The target is an AraC family transcriptional regulator from Prevotellaceae, possibly a single domain of it.

Target sequence: MATGKYQITELKKCTADYRNILGDERKDELHDRIMEIIVDDKKYRDKDYTASKLAADLGTNCRYISAVMTERFHTNFNGLMNKHRIDEAKTLLAEEEYRDKSISEIGEMVGFGTRQAFYASFYRFLNTTPREFRVKHLGPKKRKRYSKKA

Starting minibinder: PPNLSRAERIARALAAARRIVRRRVRRDEPGARFEIEVKDYDEDDGVVFLRARFADGFRYFLTYRDGTISEL

Co-folded model of the target and the binder:
Amino acid sequence: MATGKYQITELKKCTADYRNILGDERKDELHDRIMEIIVDDKKYRDKDYTASKLAADLGTNCRYISAVMTERFHTNFNGLMNKHRIDEAKTLLAEEEYRDKSISEIGEMVGFGTRQAFYASFYRFLNTTPREFRVKHLGPKKRKRYSKKA
Amino acid sequence: PPNLSRAERIARALAAARRIVRRRVRRDEPGARFEIEVKDYDEDDGVVFLRARFADGFRYFLTYRDGTISEL
Repeated sequence: MATGKYQITELKKCTADYRNILGDERKDELHDRIMEIIVDDKKYRDKDYTASKLAADLGTNCRYISAVMTERFHTNFNGLMNKHRIDEAKTLLAEEEYRDKSISEIGEMVGFGTRQAFYASFYRFLNTTPREFRVKHLGPKKRKRYSKKA
Repeated sequence: PPNLSRAERIARALAAARRIVRRRVRRDEPGARFEIEVKDYDEDDGVVFLRARFADGFRYFLTYRDGTISEL
């Protein structure tokens, strides 16, 4: 007969302290894995990537994802995604190489599904529009005098 | 209309954007006094950034070429 080995019951004497300690290590691990997927692997660029897909990728559920978002990232899933999308958009908007990309193209490149979402999110994070940001960093777009070089 | 100057196309786009915002603000706050200010215009995307100035603050808007509006 397999003795149902008693779980270590004094570890289960319970308290919020127990759960907080073990939960904090697991939340820290989930935080690091979330950073790997969203930021390092650039899943923020995928407009169709959802909290449900993240939970599945991590072998957990959306309730845990929401808890980690609140407690470690101080935002929700969409807020985290949009923060990193906006961080990259700022970089692209400040680079001369991307000067000729439209604002909507930049928004799409960084993962926004609509231009309305891009403009609203950009304004919320930076209190300015993407066009104003670009003009501030690169100056206004000049007339095409460069077509005259040989 | 063909052959409009760039300045005329811009003026028409900004006038349309002002009408859209004015209609929205009058619907939301009947009788309120406000002025519409164009803050920026992205001609390539057809997006106008506007604010409605009230005595006690501002409301900020984006309008799009298709006539839709977002409040910020």

Every structure and every effect on binding described here is a computed prediction, not a measurement.

## Variant 1: Asp40 and Asp45

How would you describe the impact of the binder edits Asp40→Trp + Asp45→Val on binding?

Result: Negative, by prediction. In the starting design, Asp40 forms a salt bridge with target Arg131, while Asp45 hydrogen-bonds to target Ser104, Tyr119 and Arg115. The variant cannot be placed reliably on the target. Hydrophobic side chains probably cannot replace these polar links, though the two effects cannot be separated. The starting design remains the template, the best design so far, on which the next edits are made.

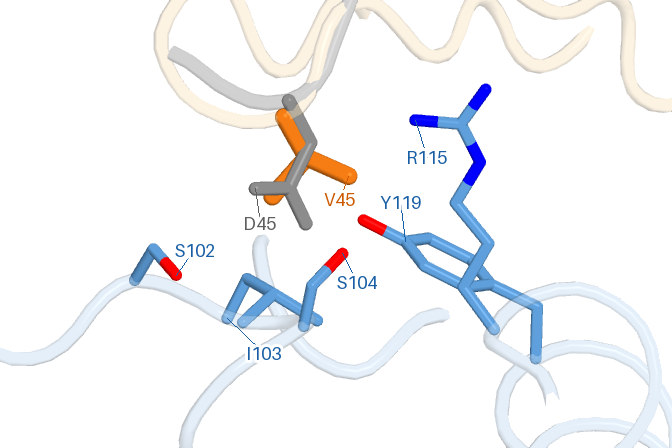
Asp45→Val laid onto the earlier pose, with the old side chain gray, the new one orange and target residues, including Ser104, Arg115 and Tyr119, blue. These views use one predicted model apiece and draw its polar contacts as dashes; a bond that most other predictions lack is treated as absent in the text.

## Variant 2: Arg51

Does Arg51→Ile affect how the binder binds the target?

Result: It seems to: predicted binding weakens. Arg51, on the binder's second strand, has no lasting contact with the target, yet with isoleucine there the binding mode becomes uncertain. The contacts do not explain this, and the template keeps its arginine.

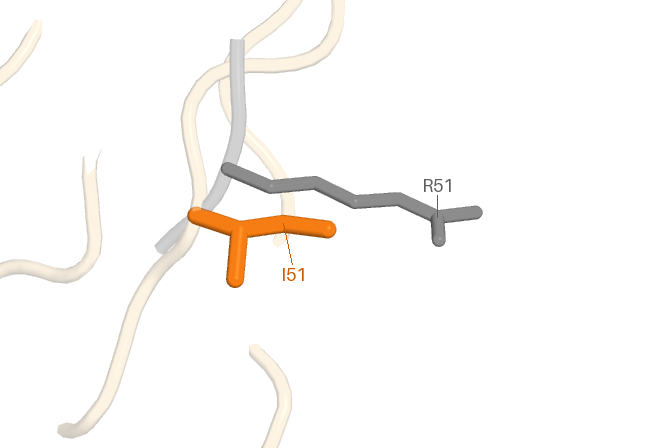
Arg51→Ile laid onto the earlier pose, with no target residue near enough to show.

## Variant 3: Ser70

Is Ser70→Gln deleterious to binding of the target?

Result: No; it is predicted to be advantageous. Ser70, on the binder's fourth strand, only grazes target Gln116. Glutamine rests against that residue and hydrogen-bonds to its backbone, suggesting that a polar side chain larger than serine spans the gap better. Gln70 enters the template.

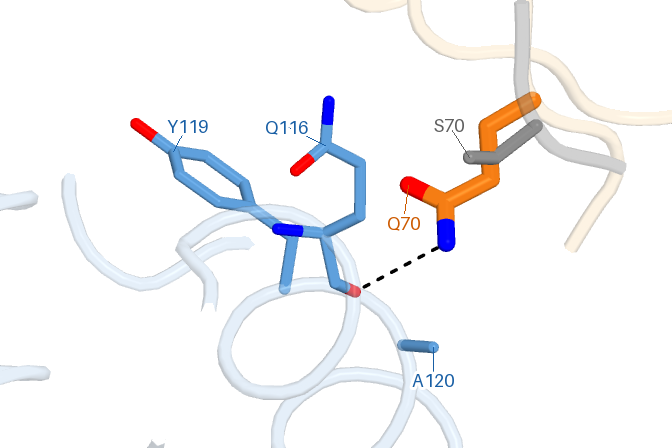
Ser70→Gln beside target Gln116, Tyr119 and Ala120.

## Variant 4: Asp40 and Leu72

Does Asp40→Glu + Leu72→Val raise binding?

Result: It doesn't; it lowers predicted binding sharply. In the template, Asp40 pairs with target Arg131 close to the negatively charged target Glu132, and the binder's terminal Leu72 lies against target Ala120 and Tyr123. The variant yields no dependable complex. Both edits conserve chemical character, so altered reach at either site may be responsible. Neither is kept.

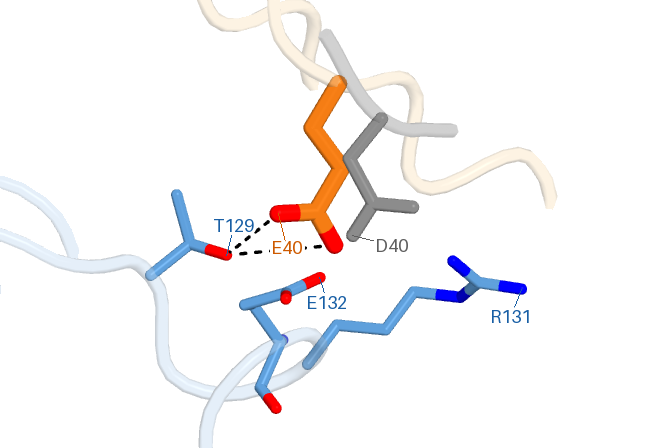
Asp40→Glu with target Thr129, Arg131 and Glu132.

## Variant 5: Val21 and Leu72

Is binding to the target preserved in the Val21→Ala + Leu72→Asp variant?

Result: Preserved and improved, as modelled. Binder position 21, in the first helix, makes no regular target contact before or after. Asp72 trades leucine's hydrophobic contacts for a hydrogen bond to target Gln116 and a salt bridge with target Arg124. Elsewhere, binder Lys39 meets target Tyr123 and binder Phe49 meets target Tyr119 and Ala120, while binder Tyr41 loses its backbone hydrogen bond to target Arg131. The new charge pair plausibly helps, but neither edit is tested alone. Both join the template.

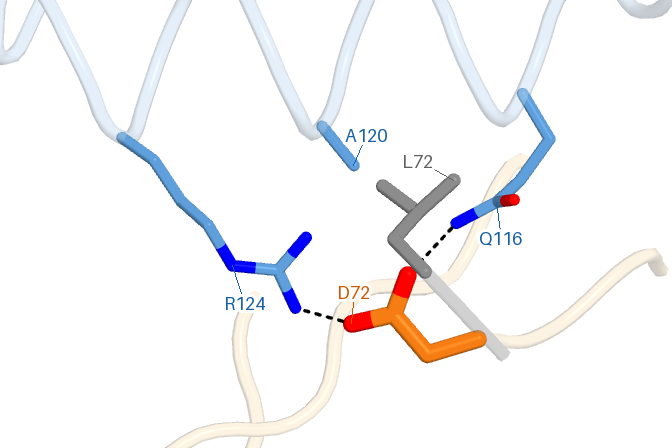
Leu72→Asp near target Gln116, Ala120 and Arg124, with the old binder laid onto the new pose.

## Variant 6: Ile36 and Glu71

How does predicted affinity change with Ile36→Val + Glu71→Ser?

Result: Predicted affinity rises. Binder position 36, on the first strand, has no persistent target contact with either side chain, and position 71, on the fourth, just brushes target Gln116 in both designs. Binder Gln70 recovers a lapsed hydrogen bond to the Gln116 backbone, while binder Asp45 loses its backbone bond to target Arg115. These changes offer no clear explanation for the gain. Both edits are carried forward.

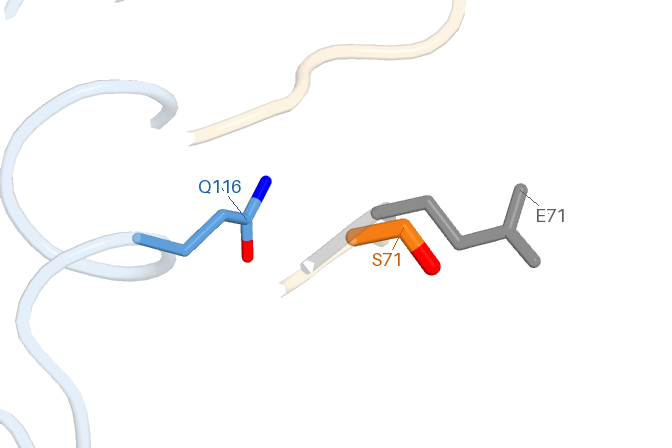
Glu71→Ser next to target Gln116.

## Variant 7: Val47 and Phe49

What impact would you expect Val47→Pro + Phe49→Gln to have on binding?

Result: Strongly negative, according to the prediction. On the template's second strand, Val47 lightly touches target Arg115 and Tyr119, and Phe49 nestles among target Tyr119, Ala120, Tyr123 and Thr129. No convincing bound arrangement emerges for the variant. Proline lacks the backbone NH used in strand pairing, and glutamine removes an aromatic ring from a largely nonpolar patch, so either could do the damage. The template is unchanged.

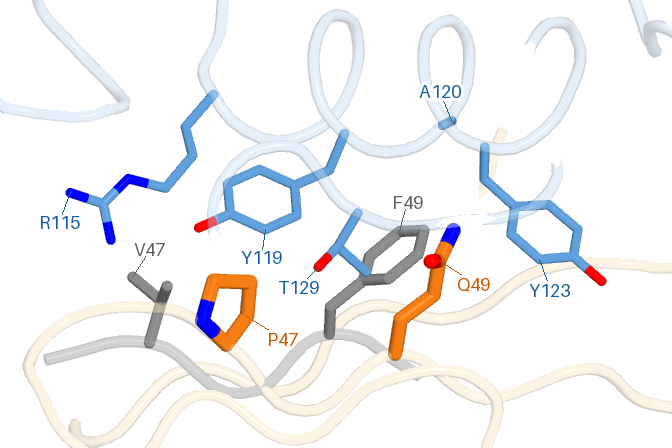
Val47→Pro + Phe49→Gln facing target Arg115, Tyr119, Ala120, Tyr123 and Thr129.

## Variant 8: Tyr41 and Asp44

Can you tell whether Tyr41→Thr + Asp44→Gly affects binding?

Result: It seems to: modelled binding weakens greatly. Binder Tyr41, on the first strand, and Asp44, in the following loop, only skim target Arg131 and Lys141, respectively. Thr41 now contacts target Tyr119, while Gly44 holds no contact. Although binder Glu37 and Lys39 gain interactions, binder Asp40 loses its hydrogen bond to target Thr129 and its salt bridge with Arg131. That loss, perhaps helped by glycine loosening the loop, may outweigh the gains. Both edits are dropped.

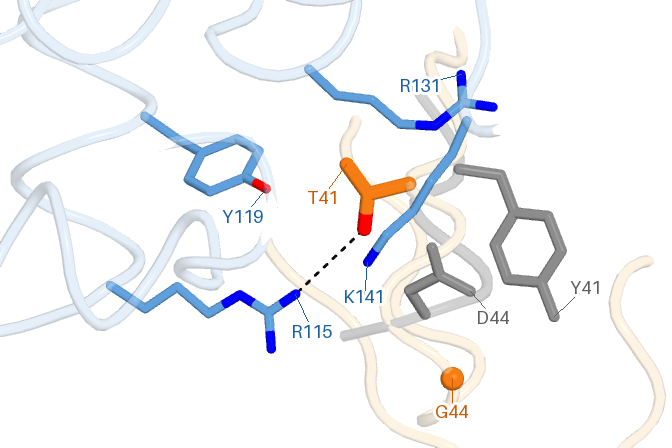
Tyr41→Thr + Asp44→Gly with target Arg115, Tyr119, Arg131 and Lys141.

## Variant 9: Asp40

Is Asp40→Thr deleterious to binding?

Result: Yes, it is predicted to be highly deleterious. From the binder's first strand, Asp40 hydrogen-bonds to target Thr129, pairs with target Arg131 and touches target Glu132. Threonine retains only packing against Thr129. This single edit suggests that the carboxylate's bonds are worth more than any relief from repulsion by Glu132. Asp40 stays.

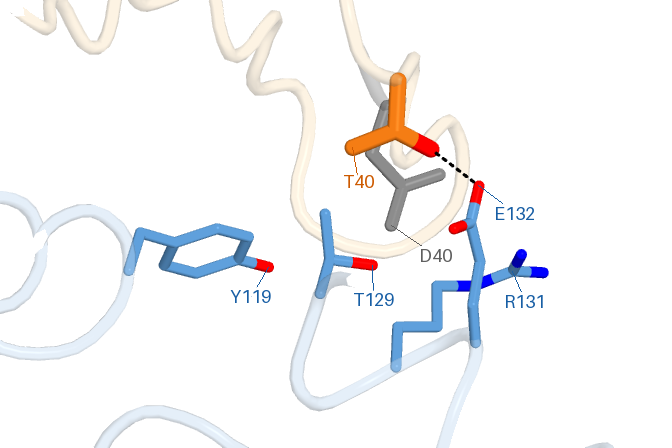
Asp40→Thr among target Tyr119, Thr129, Arg131 and Glu132.

## Variant 10: Lys39

Would you say Lys39→Leu raises binding?

Result: It doesn't; computed binding drops steeply. Either side chain at this first-strand position leans on target Tyr123. Elsewhere, binder Tyr60 loses its backbone hydrogen bond to target Gln116 and its contacts with target Ala120 and Tyr123, while binder Asp44, Val47 and Phe61 pick up others. The harm may therefore be indirect, through the seating of the third strand. The template retains Lys39.

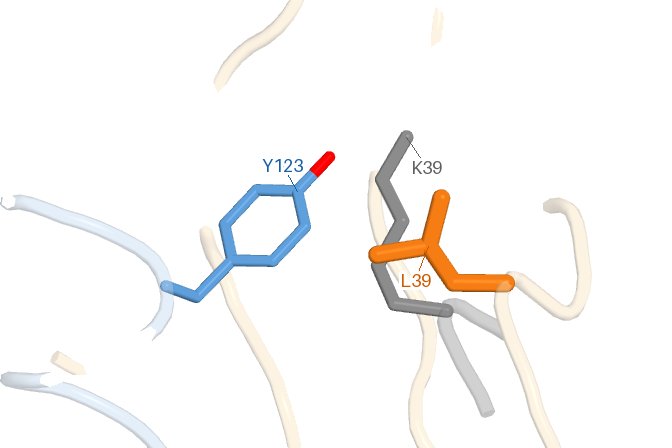
Lys39→Leu against target Tyr123.

## Variant 11: Asp42 and Gln70

Is binding preserved in the Asp42→Glu + Gln70→Arg variant?

Result: No, it is expected to be much reduced. The template's Asp42, on the first strand, hydrogen-bonds to target Tyr119 and lies against target Arg131, while its Gln70 bonds to the backbone of target Gln116. The variant's placement is too uncertain to read contacts from. Glutamate may overreach, or arginine may be repelled by nearby target Arg115. Neither edit is adopted.

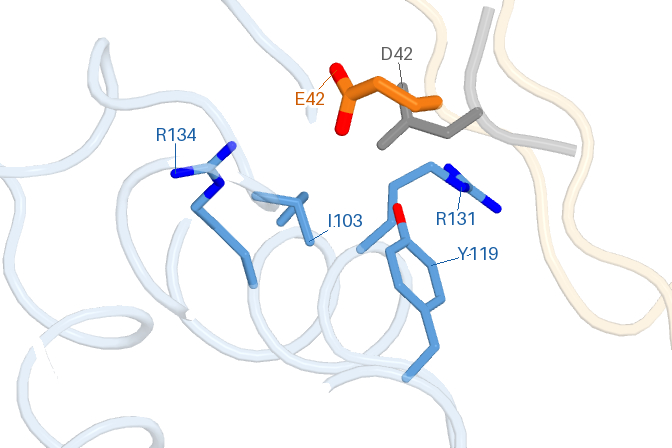
Asp42→Glu laid onto the earlier pose, near target Ile103, Tyr119, Arg131 and Arg134.

## Variant 12: Gln70

What change in predicted affinity results from Gln70→Asp?

Result: Predicted affinity goes up. Asp70 gives up the hydrogen bond to the backbone of target Gln116 but still sits against that residue. Meanwhile, binder Asp45 gains packing with target Ser104, plus a backbone hydrogen bond and a salt bridge to target Arg115. An acid may suit this positively charged neighborhood and let the Asp45 loop settle more closely. Asp70 becomes part of the template.

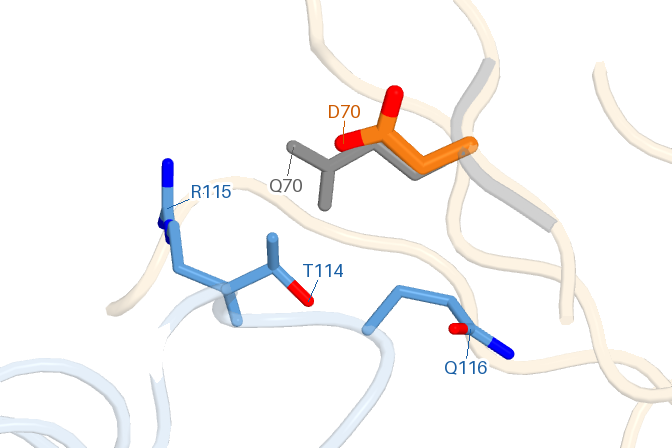
Gln70→Asp beside target Thr114, Arg115 and Gln116.

## Variant 13: Phe61

How would you describe the impact of Phe61→Ile on binding?

Result: Very negative, as computed. Phe61, on the binder's third strand, hardly reaches target Gln116, whereas Ile61 bonds to it through the backbone and contacts target Ala120 and Tyr123. Other contacts appear too, but binder Asp45 loses its links to target Arg115, and binder Phe49 leaves target Ala120. The new contacts apparently come at the expense of more valuable ones. Phe61 is kept.

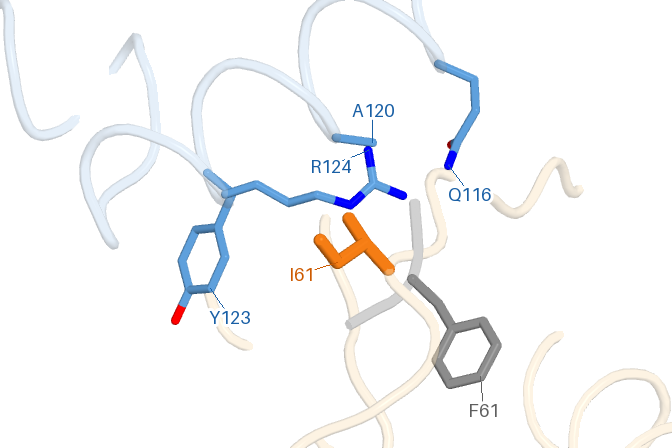
Phe61→Ile near target Gln116, Ala120, Tyr123 and Arg124, with the old binder laid onto the new pose.

## Variant 14: Asp45

Does Asp45→Glu affect how the binder holds the target?

Result: It appears to: predicted binding weakens. From its binder loop, Asp45 hydrogen-bonds to target Ser104, Tyr119 and Arg115 and forms a salt bridge with the arginine. Glu45 makes only glancing contact with target Ser102 and Arg115, and binder Val47 slips off target Tyr119. Since the charge is the same, the extra methylene probably puts the carboxylate out of register. The template keeps Asp45.

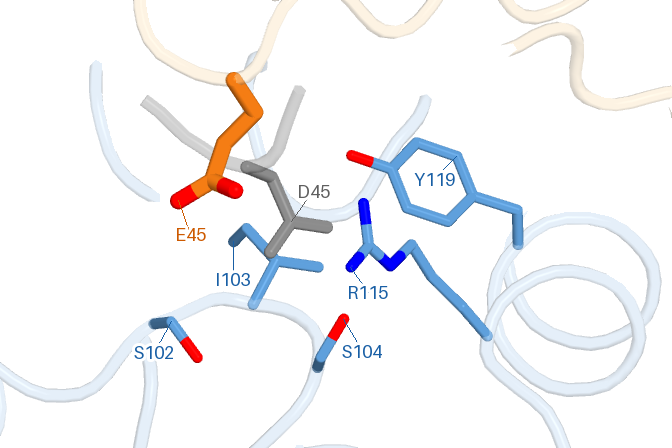
Asp45→Glu with target Ser102, Ser104, Arg115 and Tyr119.

## Variant 15: Phe49 and Tyr64

Is Phe49→Tyr + Tyr64→Trp deleterious to binding of the target?

Result: Yes, severely so in the prediction. Of the patch that binder Phe49 covers, Tyr49 keeps only target Tyr119. On the binder's third strand, Trp64 loses the contact that Tyr64 makes with target Arg115. The binder shifts, its Lys39 and Asp44 finding new salt bridges while its Asp45 loses its bonds to Arg115. One or both larger rings may not fit the original arrangement. The template stands.

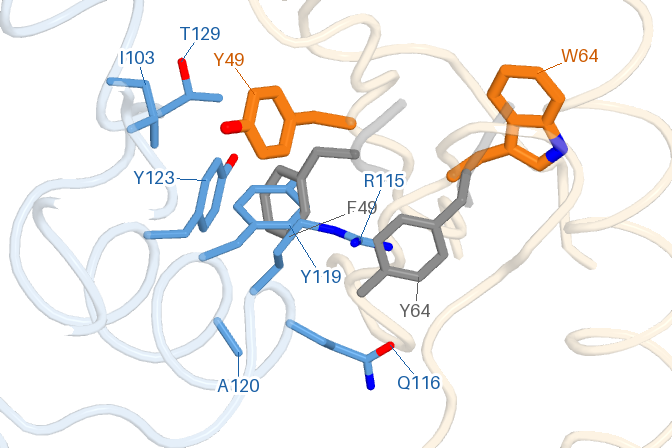
Phe49→Tyr + Tyr64→Trp with target residues including Arg115, Tyr119, Ala120, Tyr123 and Thr129.

## Variant 16: Asp72

Does Asp72→Glu raise binding?

Result: It doesn't; it lowers modelled binding by a wide margin. Both acids at the binder's terminus form a salt bridge with target Arg124. With glutamate, binder Asp40 and Phe61 gain contacts, but binder Asp45 loses its packing with target Ser104 and its bonds to target Arg115. Holding the same bridge with a longer side chain may nudge the binder out of place elsewhere. Asp72 remains.

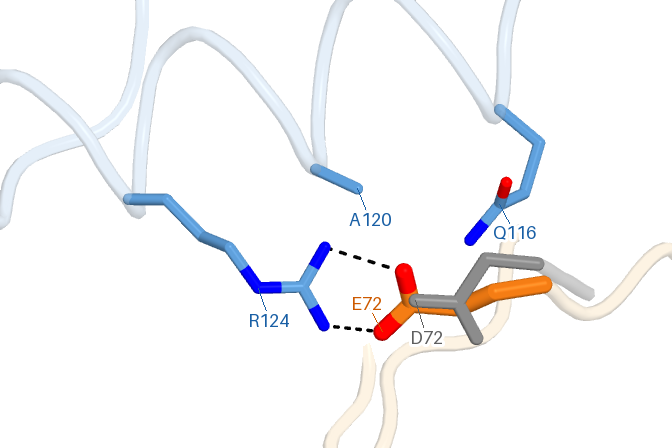
Asp72→Glu near target Gln116, Ala120 and Arg124.

## The final design and its lessons

The best design is variant 12, which is predicted to bind far better than the start. It carries Val21→Ala + Ile36→Val + Ser70→Asp + Glu71→Ser + Leu72→Asp, and its interface is modelled with confidence.

Final sequence: PPNLSRAERIARALAAARRIARRRVRRDEPGARFEVEVKDYDEDDGVVFLRARFADGFRYFLTYRDGTIDSD

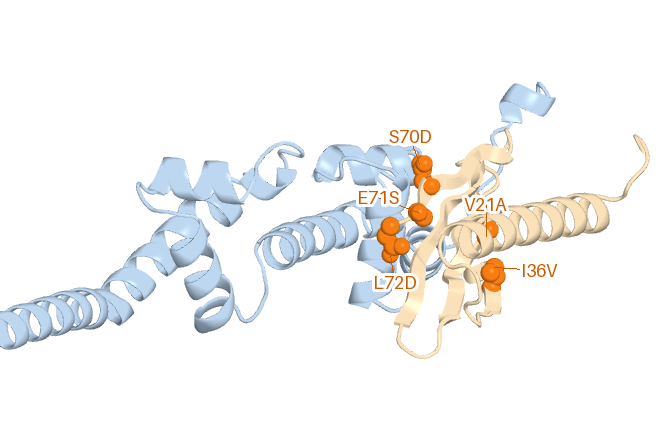
The whole final complex, with the target pale blue, the binder pale orange and side chains that differ from the start as orange spheres.

The predictions favor a binder that offers short acidic side chains to this target's arginines. Binder Asp40 engages target Arg131 and Thr129, binder Asp45 ties together target Ser104, Arg115 and Tyr119, and binder Asp72 pairs with target Arg124. Aspartate is also the best residue tried at binder position 70, against target Gln116.

Between these polar anchors, the favored design covers the target helix bearing Tyr119, Ala120 and Tyr123 with the binder's hydrophobic and aromatic Val47, Phe49, Tyr60 and Leu62. At the edges, binder Lys39 hydrogen-bonds to target Tyr123, and binder Asp42 and Tyr64 rest against target Arg131 and Arg115, respectively.

The predictions argue against lengthening binder Asp45 or Asp72 to glutamate, replacing Asp40 with threonine, and introducing the branched hydrophobic residues tried at binder positions 39, 51 and 61. Paired edits also cast doubt, less directly, on proline in the second strand, glycine in the Asp45 loop, arginine at position 70 and larger rings at positions 49 and 64. Added contacts do not pay off here when the binder's Asp40 or Asp45 loses its arginine partner.